Client: This site mixes greasy side chains with charges of both signs, so a binder has to cover the former without stranding the latter. What are we working with?

Consultant: The target is an HSF-type DNA-binding domain-containing protein from Paramecium. Every structure and binding effect here comes from a computer model's assessment of the interface, and none is measured.

Client: The target sequence is: MQQLQIHKQDADLTQRKFDKNQGFISKLKKMLLDQKFKDIIYILESNDGFIIMNLQQFIKQVLPEQFKQINYQSFRRQLNYYGFKCLNKEKNSVEYVNKQFNIHSETQIKKIIKQNSEVNYFETSFNQLEELRLNQLILHKQIEEIKILQEKIMKNTQNNTIVIFLQISLEIFTILNQK

The starting design, a 73-residue minibinder, is: SPPARLNEAEKEAFMKRFRELFAPHRGEARKSDSPASRRLYREAIRLYQEGYAAVQAGDRREAERTLREMEAL

Each trial is compared with the parent, the best design so far. The first is R19Q, in binder helix 1, where arginine rests against target Lys38. Is binding tightened or loosened?

Consultant: Greatly loosened, by the look of the prediction. The model cannot place the variant reliably. Glutamine is shorter and uncharged, so arginine's reach or charge may matter here.

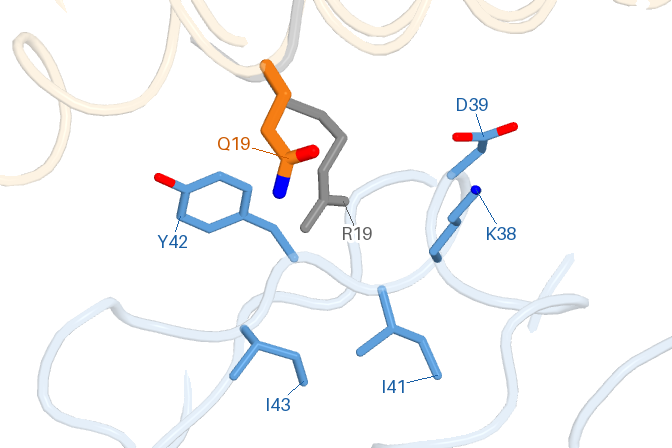
R19Q laid onto the parent's pose near target Lys38, Asp39 and Tyr42, with the old side chain gray, the new one orange and target residues blue. Here and below, any dashes link polar atoms that lie close in one sampled model; only those that persist from model to model count as bonds in the text.

Client: Binder Asp33 sits in a loop, without lasting target contact. How does D33Q alter recognition?

Consultant: Predicted recognition is unchanged. Glutamine finds no regular partner either, which probably explains why the charge is dispensable.

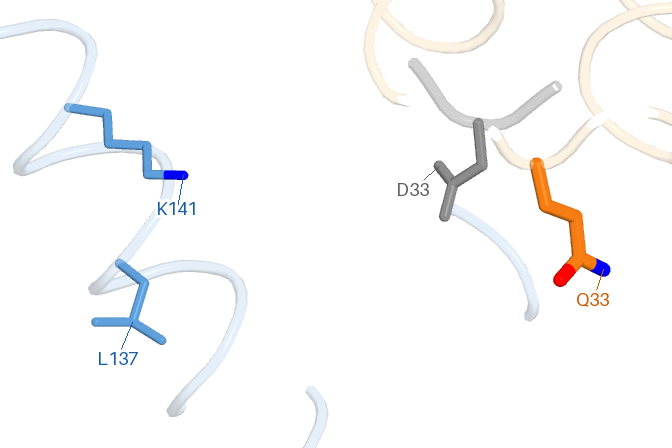
D33Q, with target Leu137 and Lys141.

Client: Binder Gly58 is another loop residue with no stable target contact. Does G58A hurt binding?

Consultant: No, it is predicted to help, and this becomes the parent. Alanine stays clear of the target too, so contacts don't explain the gain. It might steady the binder by restricting a flexible backbone.

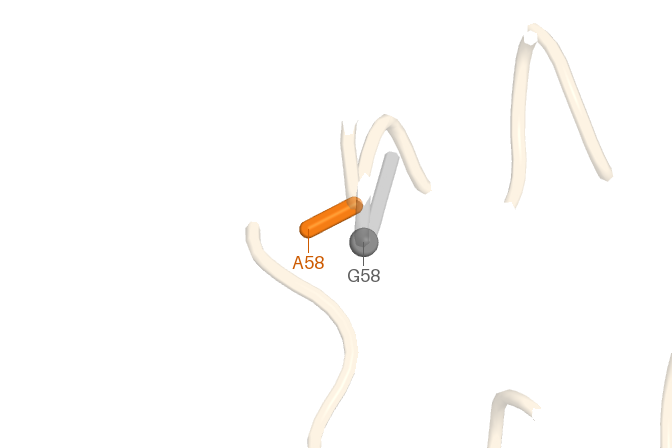
G58A, with no target residue close enough to draw.

Client: In this parent, binder Arg19 lies against target Lys38, despite their like charges, and forms a salt bridge with target Asp39. Is the R19D variant worse at binding?

Consultant: Yes, far worse in the prediction, with no dependable docking. Aspartate might seem a match for Lys38, but it is short and could repel Asp39. Both replacements suggest that a long, positive side chain suits this spot.

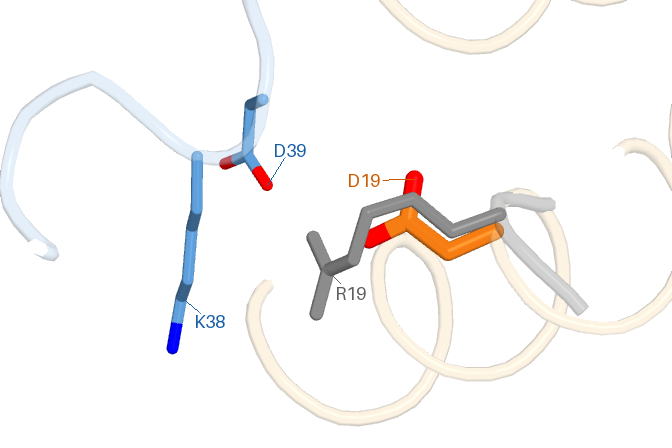
R19D laid onto the parent's pose, with target Lys38 and Asp39.

Client: Arg26, in binder helix 1, touches target Leu44 and pairs with Glu95. Does R26Q cost us anything?

Consultant: No, predicted binding holds, and the parent stays. Glutamine meets target Tyr42 and Leu44 and hydrogen-bonds to the Glu45 backbone. Binder Arg30 picks up target Ser46 and Asp48, while binder Tyr41 trades its bond to target Asn88 for packing on Ile51. These may offset the lost salt bridge.

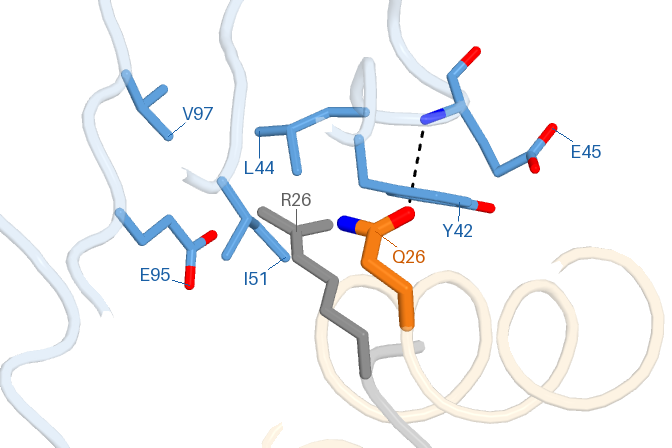
R26Q, with target Tyr42, Leu44, Glu45 and Glu95.

Client: Phe22, also in binder helix 1, covers target Tyr42, Ile51 and Met53. Does F22V bind more tightly or more loosely?

Consultant: Neither; it is expected to bind about as well. Valine reaches only Met53, and some polar links elsewhere disappear. However, binder Arg19, Ile45 and Tyr52 gain packing on target Tyr42, Met53 and Ile40, respectively, perhaps compensating.

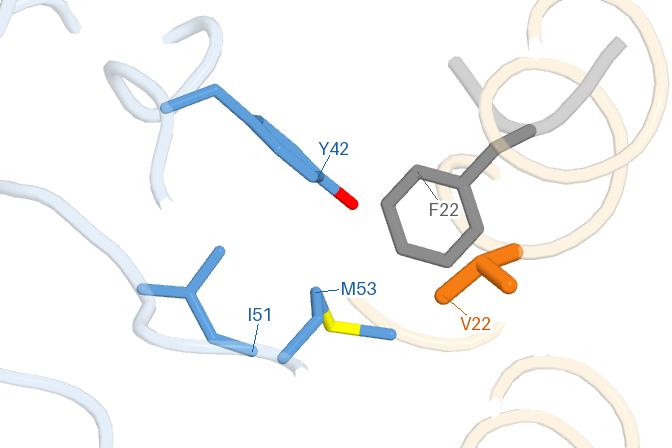
F22V, with target Tyr42, Ile51 and Met53.

Client: Further along that helix, Arg30 only grazes target Leu87, Asn88 and Glu95 in this parent. Does R30Y tighten or loosen binding?

Consultant: Seemingly neither, in the model. Tyrosine hydrogen-bonds to target Lys99, and binder Tyr41 again swaps its Asn88 bond for Ile51 packing. This position appears peripheral enough to accept different chemistry.

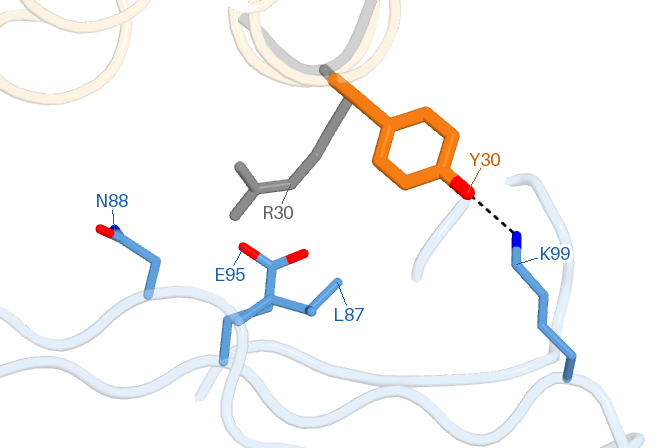
R30Y, with target Leu87, Asn88, Glu95 and Lys99.

Client: Ala23, in binder helix 1, brushes target Tyr42 and Glu45. What does A23S do to recognition?

Consultant: The computed recognition stays level, so the parent stands. Serine hydrogen-bonds to both, while binder Tyr52 exchanges its bond to target Gln57 for packing on Ile40. The new bonds may merely replace ones made with water.

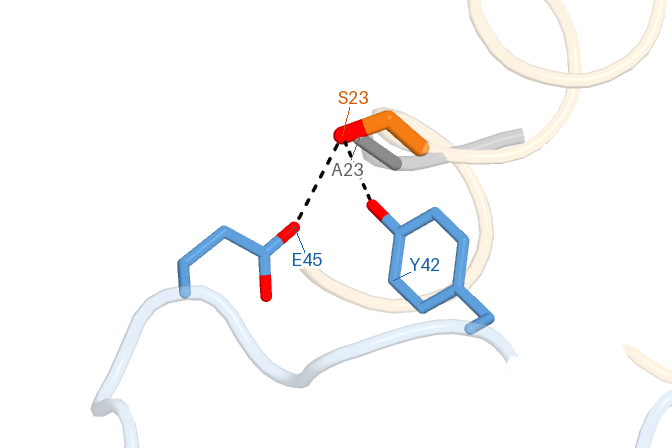
A23S, with target Tyr42 and Glu45.

Client: Back to binder Phe22, over target Tyr42, Ile51 and Met53. Does F22L hurt?

Consultant: Yes, it badly hurts predicted binding, leaving no trustworthy pose. Since the smaller valine is tolerated, lost bulk cannot be the whole story. Leucine's different branching might fit poorly, but the contacts don't settle it.

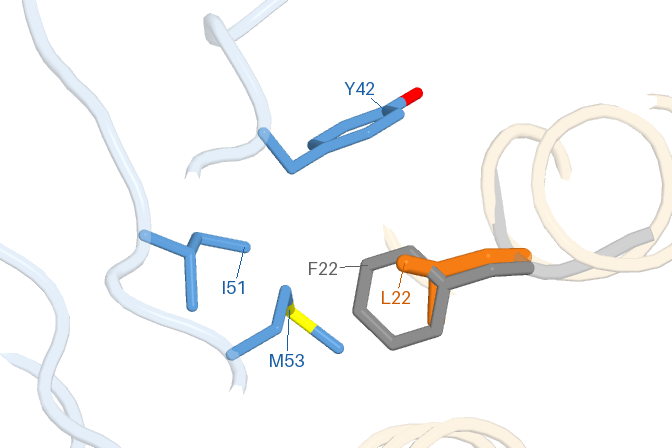
F22L, with target Tyr42, Ile51 and Met53.

Client: Tyr41, in binder helix 2, leans on target Asn88 and hydrogen-bonds to it and Glu95. Is Y41A worse than the parent?

Consultant: Yes, it is predicted to be much worse, with no convincing placement. Alanine removes ring and hydroxyl together. Earlier variants lose the Asn88 bond harmlessly, so the ring may be the greater loss.

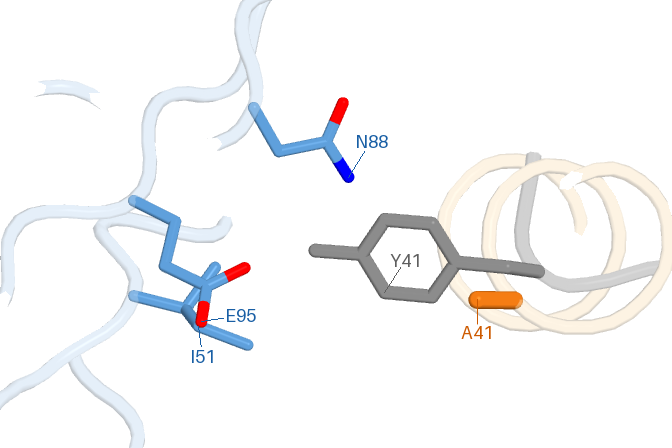
Y41A, with target Ile51, Asn88 and Glu95.

Client: Tyr48, on the same helix, packs against target Met53 and hydrogen-bonds to the Asp39 backbone. Is there a cost to Y48F?

Consultant: Yes, a large loss of predicted binding, and the pose becomes uncertain. Only the hydroxyl is removed, which suggests that its backbone bond helps anchor the helix.

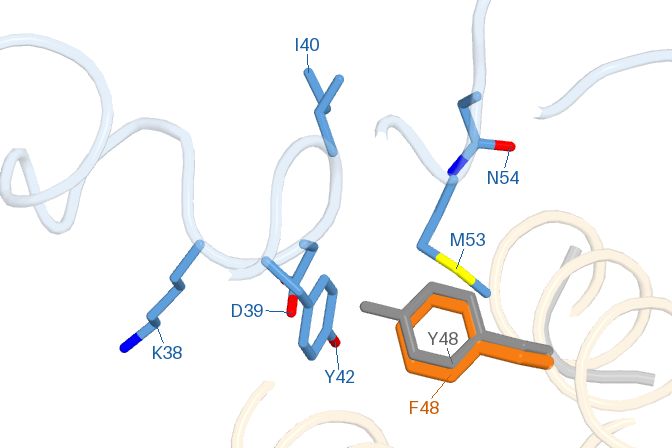
Y48F, with target Asp39, Met53 and their neighbours.

Client: Between those tyrosines, binder Ile45 just skims target Glu90 and Ser93. Does I45V bind more tightly or more loosely?

Consultant: Far more loosely, according to the model. Valine makes glancing contact with target Met53 and Ser93. Such faint contacts don't explain so large a drop, though one fewer carbon could leave a packing gap.

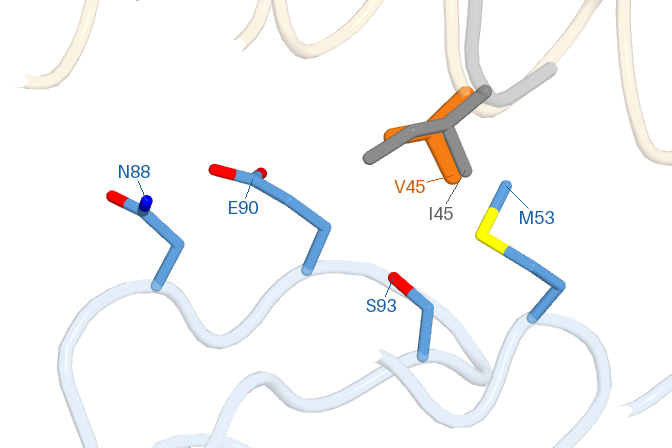
I45V, with target Met53, Asn88, Glu90 and Ser93.

Client: Gly27, in binder helix 1, has no persistent target contact. With G27R, is binding tightened or loosened?

Consultant: Tightened, by the look of the prediction, so G27R joins G58A in the parent. Arginine lies against target Glu45 and forms a salt bridge with it, and binder Tyr52 gains contact with target Ile40. The charge pairing is a likely reason, and replacing glycine may also firm up the helix.

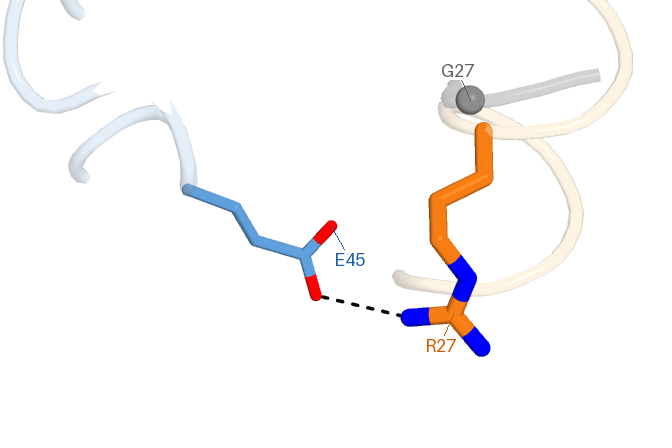
G27R, with target Glu45.

Client: Next door, binder Arg26 still touches target Leu44 and pairs with Glu95. How does R26Y alter recognition?

Consultant: Predicted recognition improves, making this the parent. Tyrosine packs against target Leu44, Ile51 and Glu95 and hydrogen-bonds to Glu95, which binder Tyr41 stops doing. Binder Ile45 settles against target Met53 and Ser93, and binder Gln49 against target Asn92. The ring plausibly covers the greasy strand surface better than arginine or glutamine while still satisfying the acid.

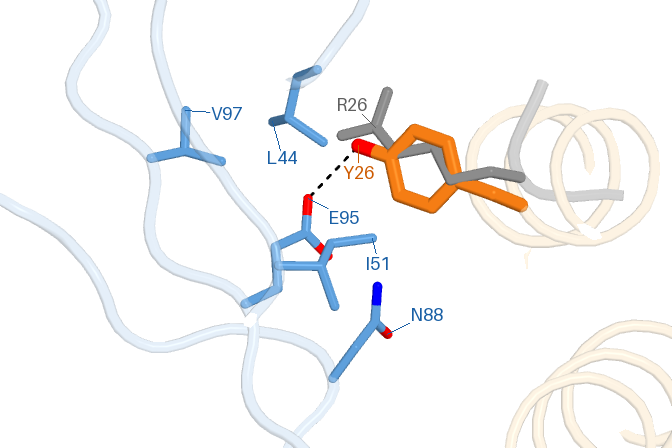
R26Y, with target Leu44, Ile51 and Glu95.

Client: In this parent, binder Tyr48 rests on target Asp39 and Met53 and keeps its bond to the Asp39 backbone. Does Y48F hurt here?

Consultant: Yes, it hurts predicted binding, though less severely than before. Phenylalanine retains the packing but loses the hydrogen bond, and binder Glu12 ends up near the like-charged target Asp39. Both trials point to the hydroxyl's importance.

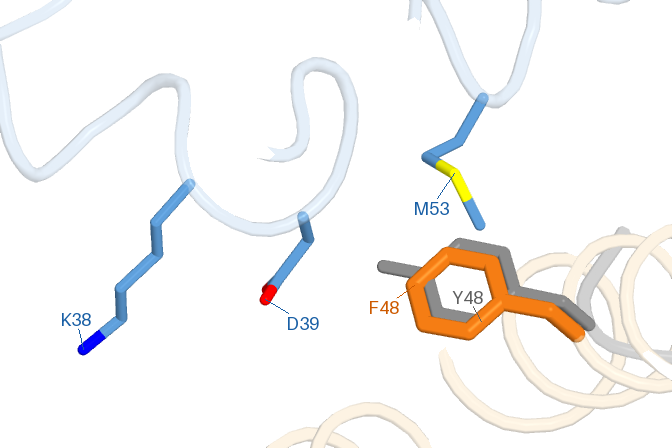
Y48F, with target Lys38, Asp39 and Met53.

Client: Binder Phe22 still sits on target Tyr42, Ile51 and Met53. Is the F22D variant worse at binding?

Consultant: Yes, far worse as modelled, with no reliable bound arrangement. Burying a charge on this greasy patch is probably costly, although leucine shows that being hydrophobic is not sufficient.

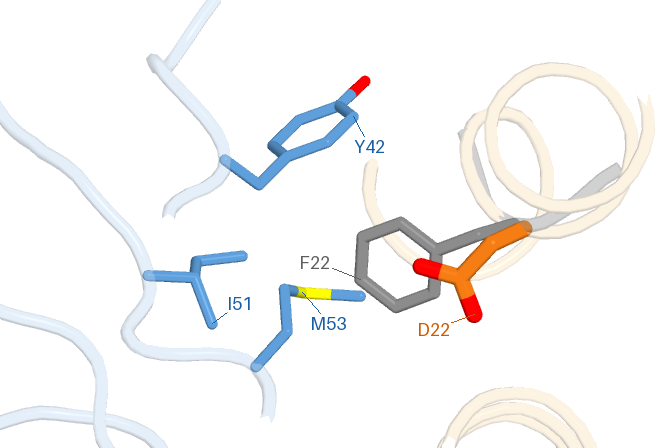
F22D laid onto the parent's pose, with target Tyr42, Ile51 and Met53.

Client: Binder Tyr26 contacts target Leu44 and Ile51 and both packs against and hydrogen-bonds to Glu95. Does Y26H cost us anything?

Consultant: No, predicted binding holds, and the parent stays. Histidine gives up Leu44 but keeps Ile51 and both interactions with Glu95. A ring that can donate a hydrogen bond seems to be the useful feature.

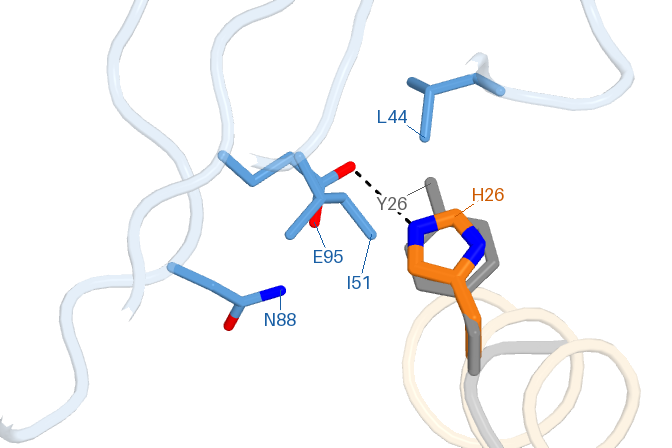
Y26H, with target Leu44, Ile51 and Glu95.

Client: Which design comes out best overall?

Consultant: The one carrying G58A, G27R and R26Y. It is predicted to bind far better than the start, with a confidently modelled interface.

Its sequence is: SPPARLNEAEKEAFMKRFRELFAPHYREARKSDSPASRRLYREAIRLYQEGYAAVQAADRREAERTLREMEAL

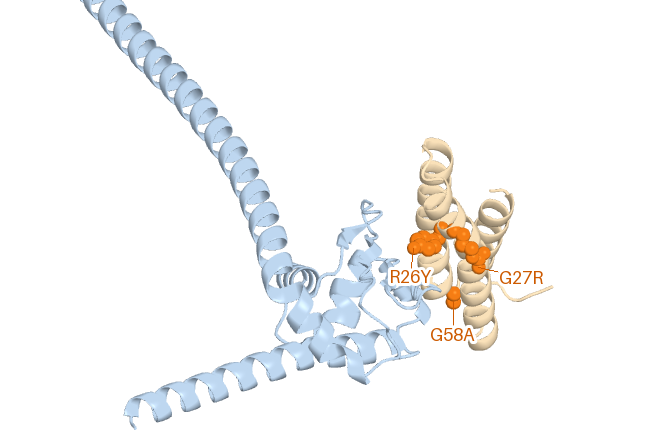
The final complex, with the target pale blue, the binder pale orange and side chains that differ from the start as orange spheres.

Client: So what does this target want from a binder?

Consultant: The predictions favor a greasy centre surrounded by well-placed polar groups. In binder helix 1, that means Phe22 over target Tyr42, Ile51 and Met53, with valine tolerated in an earlier parent. Position 26 suits tyrosine or histidine, covering target Ile51 and bonding to Glu95. Arginines at 19 and 27 pair with target Asp39 and Glu45.

In helix 2, they favor Tyr41 against target Asn88, Ile45 against Met53 and Ser93, and Tyr48 with its hydroxyl on the Asp39 backbone. Away from the interface, alanine is preferred to glycine at 58. Binder Glu12, Met15, Arg42, Gln49 and Tyr52 also touch the target, but no mutation tests them.

Client: And what should we avoid?

Consultant: The predictions argue against glutamine or aspartate at binder position 19, leucine or aspartate at 22, and trimming Tyr41, Ile45 or Tyr48. Positions 23, 30 and 33 accept the mutations tried but gain nothing, so an extra hydrogen bond alone is no reason to expect tighter binding.